# Reshaping a nanobody interface, one mutant at a time

The target is a SnoaL-like domain-containing protein from Alphaproteobacteria, and the binder is a nanobody numbered sequentially along the chain shown.

Target sequence: MIARYNAQDADGYVELMTHDACEAGYRGAVLREGREGVRSGLQAMFAQFPQNHADILTSYELGETVVLLEKVSRAPDGEQFDVMSIYSFSGDKVSRVEFIR

Starting nanobody: QVQLQESGGGLVQPGGSLRLSCAASGTTLILNSVGWYRQAPGKERELVASIIRPRRTKYAESVEGRFTISRDNVKNTLYLQMNSLKPEDTAMYYCRDEDADSWGQGTQVTVSS

Predicted structure:
């Protein structure tokens, strides 16, 4: 997933998600609804930040859940921020991503 | 760019053991389906073992009970522990990241009777 994100490959990224997947704030509102909502959101962000890059600082796994602490850079010398991403799986596809920022 | 670097191959007697390593960079193995494939001379490349994301393991019938796939998420490294090796296990072994559609260069395993 992160390799496709760092390649600005929105189509390839959402292929790893369920059709009804979503992205949301942790215990918060849905930000992007469905695979198509995620695709469109990534396409828009990659158009605005064509060098956007995520570095994985640490990771944890338990059951069907993976948690990443990431450092995101919008450009090599641009805005940087930390985000915790919580990936919930349904089989081998991601059904939900929740963010703490 | 994704890079996968295998190591740990070599010559071993039947019944012996080897541990293969695959060090990854430019990808994070924890979120990916990853695996070991092998190709013997004159044969097609075949799946040996895989971790289907996030953590389900799968083995070829010919190696089940003898081989163990594992992952070190801190080192971002995939392993294959090969026990009770047989001449039929002789092959070039390749690491693959399925999500990145990337292969390593391979490491040779030779089991000589």
């Amino acid at each position: 997933m992160i390799a496709r994100y760092n390649a600005q490959d929105a189509d390839g990224y959402v292929e790893l998600m369920t059709h009804d997947a979503c992205e949301a704030g942790y215990r918060g509102a849905v930000l992007r609804e469905g695979r198509e909502g995620v695709r469109s959101g990534l396409q828009a962000m990659f158009a605005q930040f064509p060098q956007n890059h995520a570095d994985i600082l640490t990771s944890y796994e338990l059951g069907e859940t993976v948690v990443l602490l990431e450092k995101v850079s919008r450009a090599p010398d641009g805005e940087q921020f930390d985000v915790m991403s919580i990936y919930s799986f349904s089989g081998d596809k991601v059904s939900r991503v929740e963010f703490i920022r | 760019q994704v890079q996968l670097q295998e190591s740990g191959g070599g010559l071993v007697q039947p019944g012996g053991s080897l541990r293969l390593s695959c060090a990854a960079s430019g990808t994070t193995l924890i979120l990916n389906s990853v695996g070991w494939y092998r190709q013997a001379p004159g044969k097609e490349r075949e799946l040996v073992a895989s971790i289907i994301r996030p953590r389900r393991t799968k083995y070829a019938e010919s190696v089940e009970g003898r081989f163990t796939i594992s992952r070190d998420n801190v080192k971002n490294t995939l392993y294959l522990q090969m026990n009770s090796l047989k001449p039929e296990d002789t092959a070039m072994y390749y690491c693959r990241d399925e999500d990145a559609d990337s292969w390593g260069q391979g490491t040779q395993v030779t089991v000589s009777s």

Every structure and every binding outcome described here is the output of a structure prediction model, not a laboratory measurement.

## The tip of CDR1 and its CDR2 neighbor

The first mutant, Ile30Tyr/Leu31Glu/Arg55Tyr, changes two CDR1 residues and one in CDR2. In the starting design, Ile30 packs against target Ser59, Glu61 and Val66. Leu31 is buried among target Ile2, Val66, Leu68, Tyr87 and Phe89, and Arg55 rests on target Gly63. The mutant ranks lower than the starting design, which stays the current lead. The model no longer places the binder with confidence, so no new contacts can be read. A likely contributor is the negative charge of Glu31 in a largely hydrophobic pocket, though the three edits cannot be separated here.

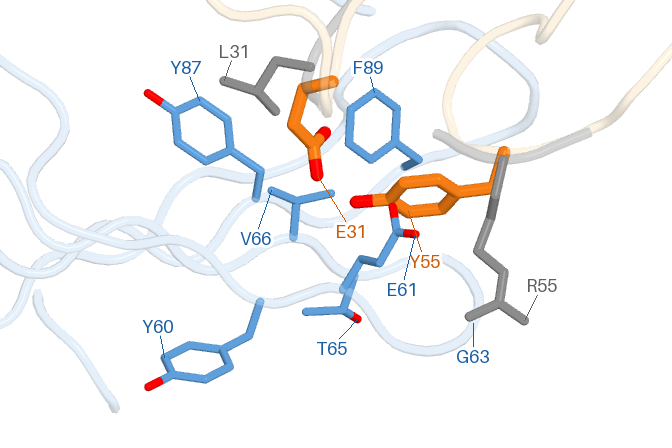
Leu31Glu and Arg55Tyr laid onto the earlier pose, near target Glu61, Gly63, Val66, Tyr87 and Phe89, with the old side chains gray, the new ones orange and the target blue. These views use one predicted model apiece and draw its polar contacts as dashes; the description keeps to bonds found in a majority of the models.

The next mutant, Leu31Ser, tests that pocket alone, replacing the leucine that touches Ile2, Val66, Leu68, Tyr87 and Phe89 of the target. It is predicted to impair binding, and the current lead is kept. The predicted pose is too uncertain to show what Ser31 touches. Serine is small and polar, so it probably fills the greasy pocket poorly.

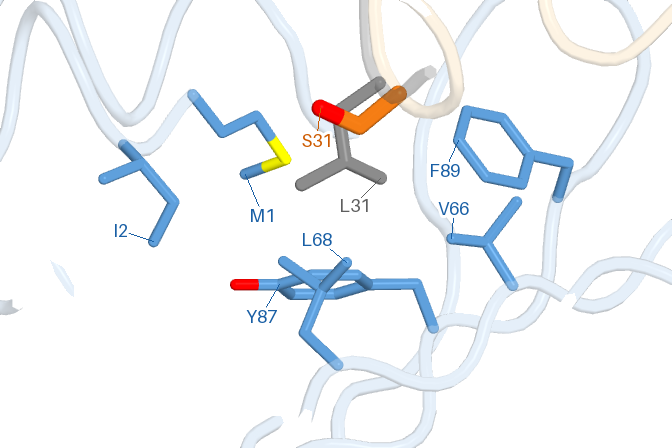
Leu31Ser beside target Met1, Ile2, Val66, Leu68, Tyr87 and Phe89.

## Across the three CDRs

Gly26Tyr/Thr27Leu/Arg53Lys edits the start of CDR1 and one CDR2 position. Gly26 and Thr27 make only marginal contact with target Ala3. Arg53 does more: it packs on target Leu16, Phe89 and Asp92, and its side chain hydrogen-bonds to the backbone of Asp92. This mutant is inferior by the score, and the lead does not change. With no reliable pose, the contacts do not say which edit matters most.

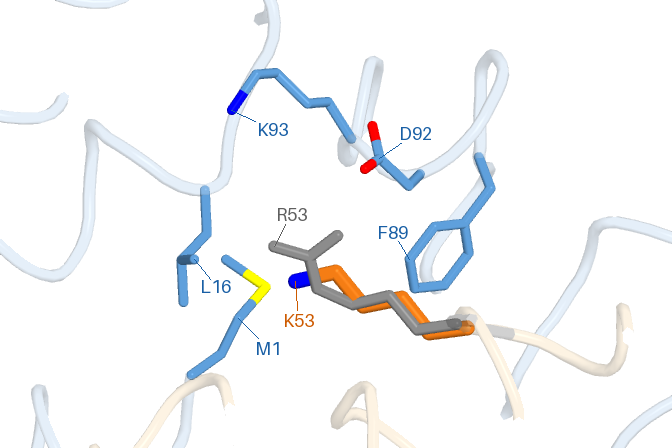
Arg53Lys from the triple mutant, near target Leu16, Phe89, Asp92 and Lys93.

Ile30Lys/Leu31Thr/Arg55Tyr returns to the positions of the first mutant with different side chains at 30 and 31. The residues replaced are again the Ile30 that packs on Ser59, Glu61 and Val66, the Leu31 in the hydrophobic pocket, and the Arg55 against Gly63. The combination is predicted to be deleterious, so the current lead stands. The binder's placement is again unclear. Lys30 could in principle attract target Glu61, but both CDR1 edits also give up hydrophobic surface, which may cost more.

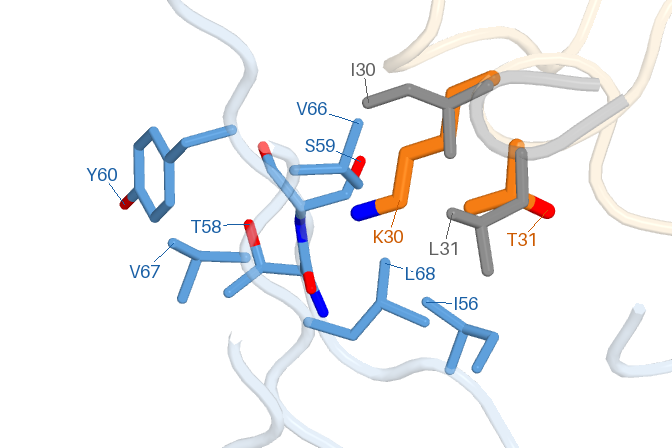
Ile30Lys and Leu31Thr laid onto the earlier pose, near target Ile56, Ser59, Val66 and Leu68.

Asp99Lys moves to CDR3. The backbone of Asp99 hydrogen-bonds to target Arg4, while the residue also packs on target Leu16. By the score, the mutant is inferior to the current lead, which is retained. Its interface is not confidently modelled. One plausible reason is charge: the edit puts a positive side chain near the positive Arg4.

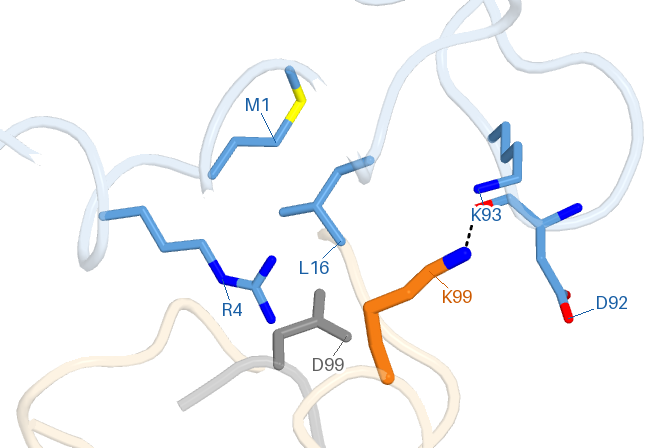
Asp99Lys near target Arg4, Leu16, Asp92 and Lys93.

Ile30Tyr isolates one edit from the first mutant, at the CDR1 residue packed on target Ser59, Glu61 and Val66. It ranks lower, and the lead carries on unchanged. No dependable contacts emerge for Tyr30. Tyrosine is bulkier than isoleucine and carries a polar hydroxyl, so it may not fit the space isoleucine occupies.

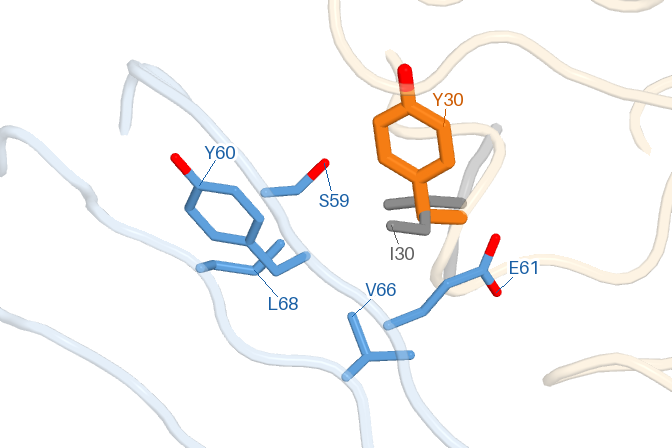
Ile30Tyr beside target Ser59, Tyr60, Glu61, Val66 and Leu68.

Arg53Lys likewise stands alone here, replacing the CDR2 arginine that packs on Leu16, Phe89 and Asp92 and bonds to the Asp92 backbone. Binding is predicted to worsen, and the current lead remains. The model gives no firm position for Lys53. Since lysine keeps the positive charge, charge alone does not seem to be enough at this position.

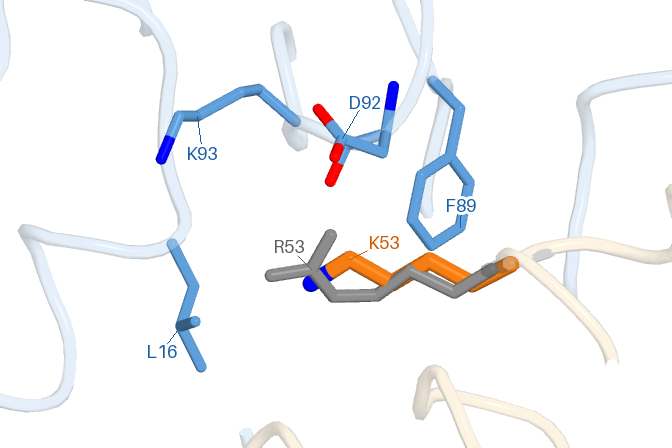
Arg53Lys, modelled as a single edit, near target Leu16, Phe89, Asp92 and Lys93.

Arg53Asp reverses the charge at the same position, where arginine meets Leu16, Phe89 and Asp92. This edit, too, is predicted to be deleterious, and it is not carried forward. The pose is unresolved. Placing a negative side chain near the target's own Asp92 would be expected to cause repulsion.

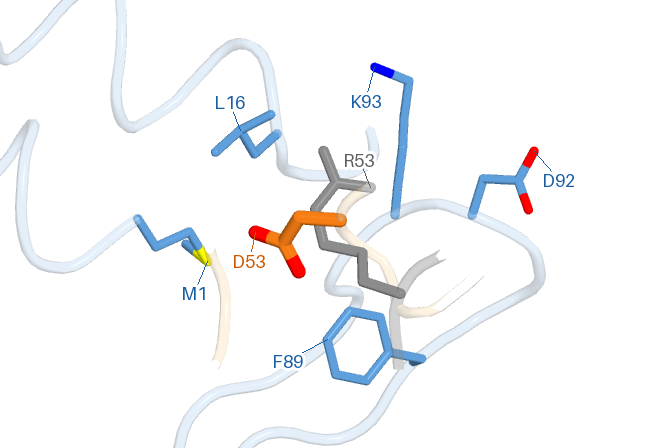
Arg53Asp near target Leu16, Phe89, Asp92 and Lys93.

Ile30His/Leu31Phe/Asn32Trp rebuilds the CDR1 tip. Ile30 and Leu31 supply the hydrophobic packing already described, and the side chain of Asn32 hydrogen-bonds to the backbone of target Met1. The score places this mutant below the current lead, which is kept. Its contacts cannot be read with confidence. Tryptophan is much larger than asparagine and may not replace its hydrogen bond, but the edits are not tested separately.

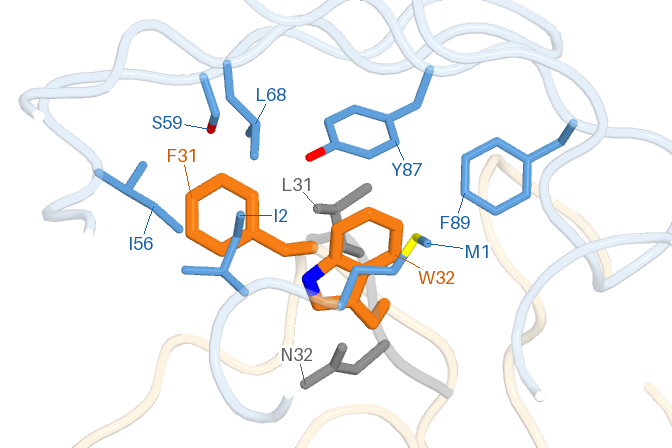
Leu31Phe and Asn32Trp near target Met1, Ile2, Leu68, Tyr87 and Phe89.

Pro54Arg changes the CDR2 proline that packs on target Phe89. The mutant ranks lower, leaving the lead as it was. Where Arg54 settles is not clear from the prediction. Arginine is long and charged, and probably a poorer partner for the aromatic Phe89 than the compact, nonpolar proline.

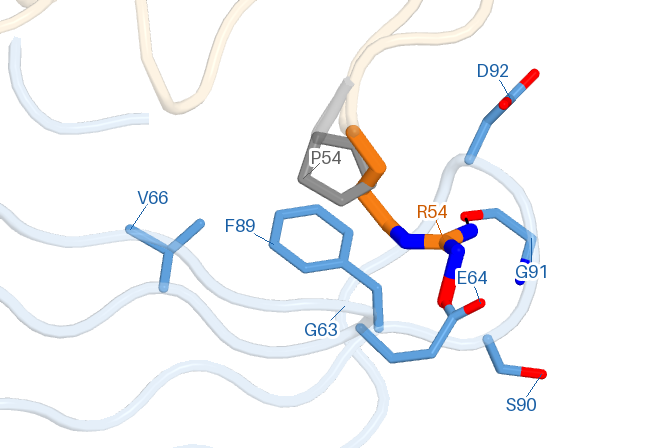
Pro54Arg near target Glu64, Phe89, Gly91 and Asp92.

Thr27Asp revisits the start of CDR1, where threonine makes only slight contact with target Ala3. The edit is predicted to improve binding, and this mutant becomes the current lead. The side chain of Asp27 now hydrogen-bonds to the backbone of Ala3 and packs on the same residue. The added polar contact is a likely reason for the gain.

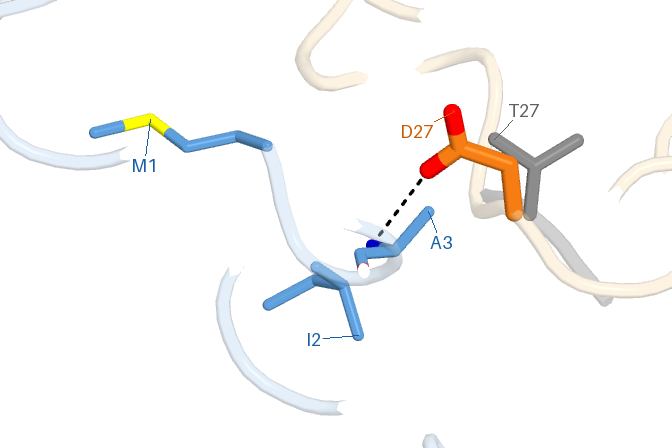
Thr27Asp beside target Met1, Ile2 and Ala3.

Leu31Asn is made in this new lead, where Leu31 also touches target Met1 in addition to Ile2, Val66, Leu68, Tyr87 and Phe89. It ranks far lower, so the Asp27 design stays in front. The model finds no trustworthy pose. Asparagine is polar and would be expected to suit these mostly hydrophobic neighbors badly.

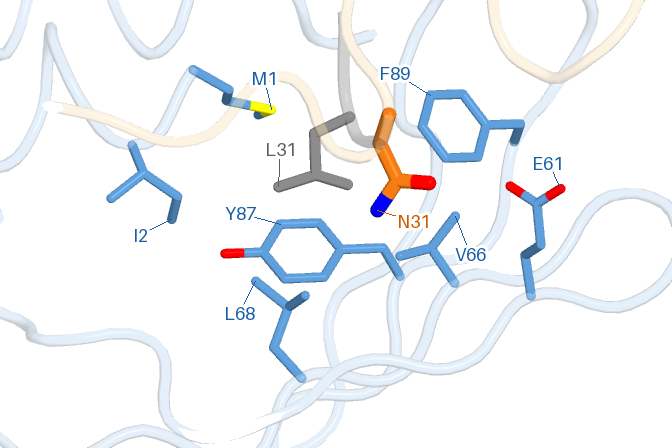
Leu31Asn laid onto the earlier pose, near target Met1, Ile2, Val66, Leu68, Tyr87 and Phe89.

Arg53Leu removes the charge from the CDR2 residue that packs on Leu16, Phe89 and Asp92 and hydrogen-bonds to the Asp92 backbone. The predicted loss is large, and the lead is unchanged. Contacts for Leu53 remain undefined. Leucine can still pack, but its side chain cannot form hydrogen bonds, which may explain the drop.

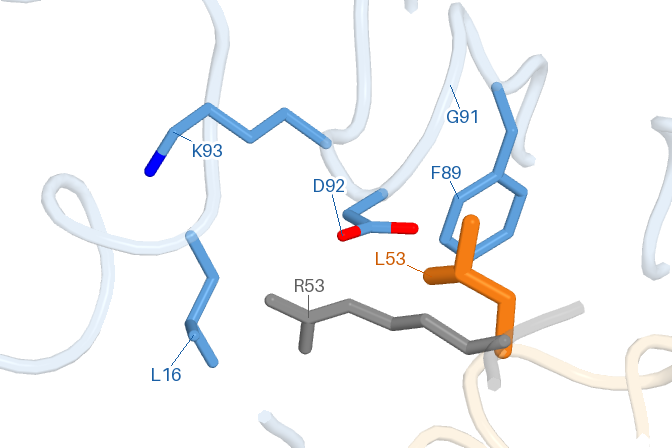
Arg53Leu near target Leu16, Phe89, Gly91 and Asp92.

## CDR3 and the contacts around it

Asp27Glu/Arg55Ser/Asp99Ser edits all three CDRs. Asp27 bonds to the backbone of Ala3, Arg55 packs on target Glu61 and Gly63, and Asp99 combines its backbone bond to Arg4 with packing on Leu16. The mutant ranks far higher and becomes the current lead. The Glu27 side chain now hydrogen-bonds to the backbone of Met1, Ile2 and Ala3, and the Ser55 side chain to the backbone of Gly63. Ser99 keeps the bond to Arg4 but not the Leu16 packing, while the unedited Arg53 gains a bond to the Leu16 backbone. The extra hydrogen bonds may account for the gain, but no single edit can be credited.

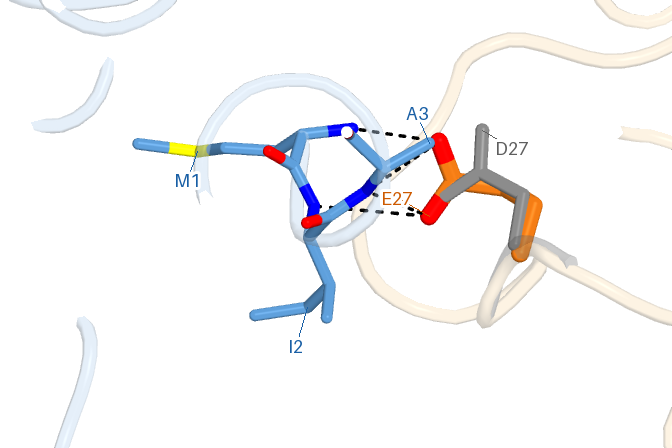
Asp27Glu beside target Met1, Ile2 and Ala3.

Ser99Ile changes the CDR3 residue whose backbone bonds to target Arg4. It is superior by the score and is carried forward as the current lead. Ile99 retains the backbone bond and packs on Leu16. Hydrophobic contact between the two side chains is the probable benefit.

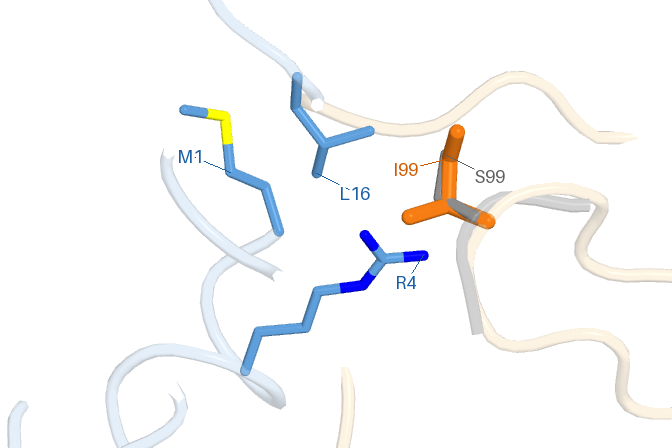
Ser99Ile near target Met1, Arg4 and Leu16.

Leu31Met swaps the residue in the CDR1 pocket, formed by Met1, Ile2, Val66, Leu68, Tyr87 and Phe89, for another hydrophobic one. The edit is predicted to be neutral, and the current lead is kept. Met31 holds every one of those contacts except Phe89. Similar size and hydrophobic character probably explain the close result.

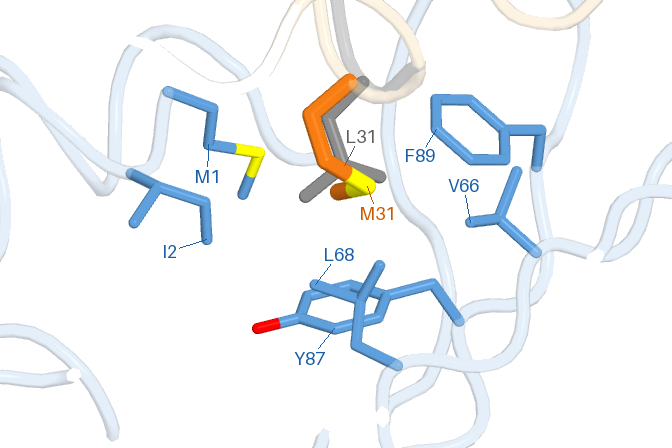
Leu31Met beside target Met1, Ile2, Val66, Leu68, Tyr87 and Phe89.

## The complete interface

The best design overall is the Ser99Ile mutant, which differs from the start by Thr27Glu/Arg55Ser/Asp99Ile. It ranks far higher than the starting design, with a confidently predicted interface.

Final nanobody: QVQLQESGGGLVQPGGSLRLSCAASGETLILNSVGWYRQAPGKERELVASIIRPSRTKYAESVEGRFTISRDNVKNTLYLQMNSLKPEDTAMYYCRDEIADSWGQGTQVTVSS

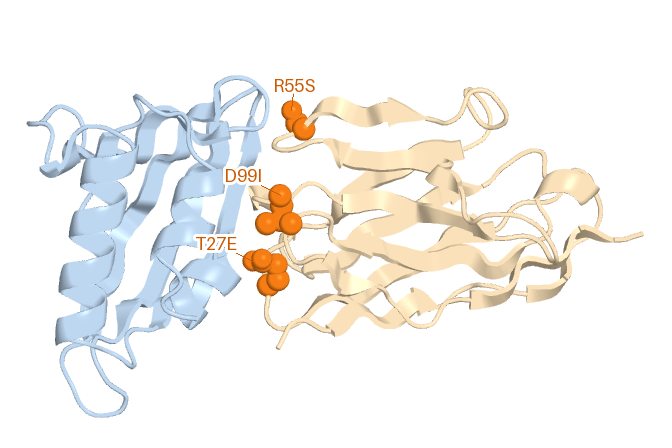
The whole final complex, with the target pale blue, the binder pale orange and the changed side chains as orange spheres.

## What this target wants from a binder

The predictions favor a hydrophobic CDR1 tip. At position 31, leucine and methionine score about equally, while serine and asparagine, each tested alone, rank lower. Isoleucine is the best residue tried at position 30; tyrosine alone is worse, and lysine and histidine appear only in losing combinations. Asn32 is best left in place for its bond to Met1, though its replacement was never tested alone.

At position 27, an acidic side chain that reaches the backbone of target residues 1 to 3 is favored. Aspartate helps by itself; the further step to glutamate came with other edits, so its share is unknown. The same doubt covers serine at position 55.

In CDR2, arginine at 53 outranks lysine, aspartate and leucine, and proline at 54 outranks arginine. In CDR3, position 99 favors a hydrophobic side chain against Leu16, and lysine is best avoided there. Framework Arg71, never edited, keeps a salt bridge with target Glu61 and is sensibly preserved.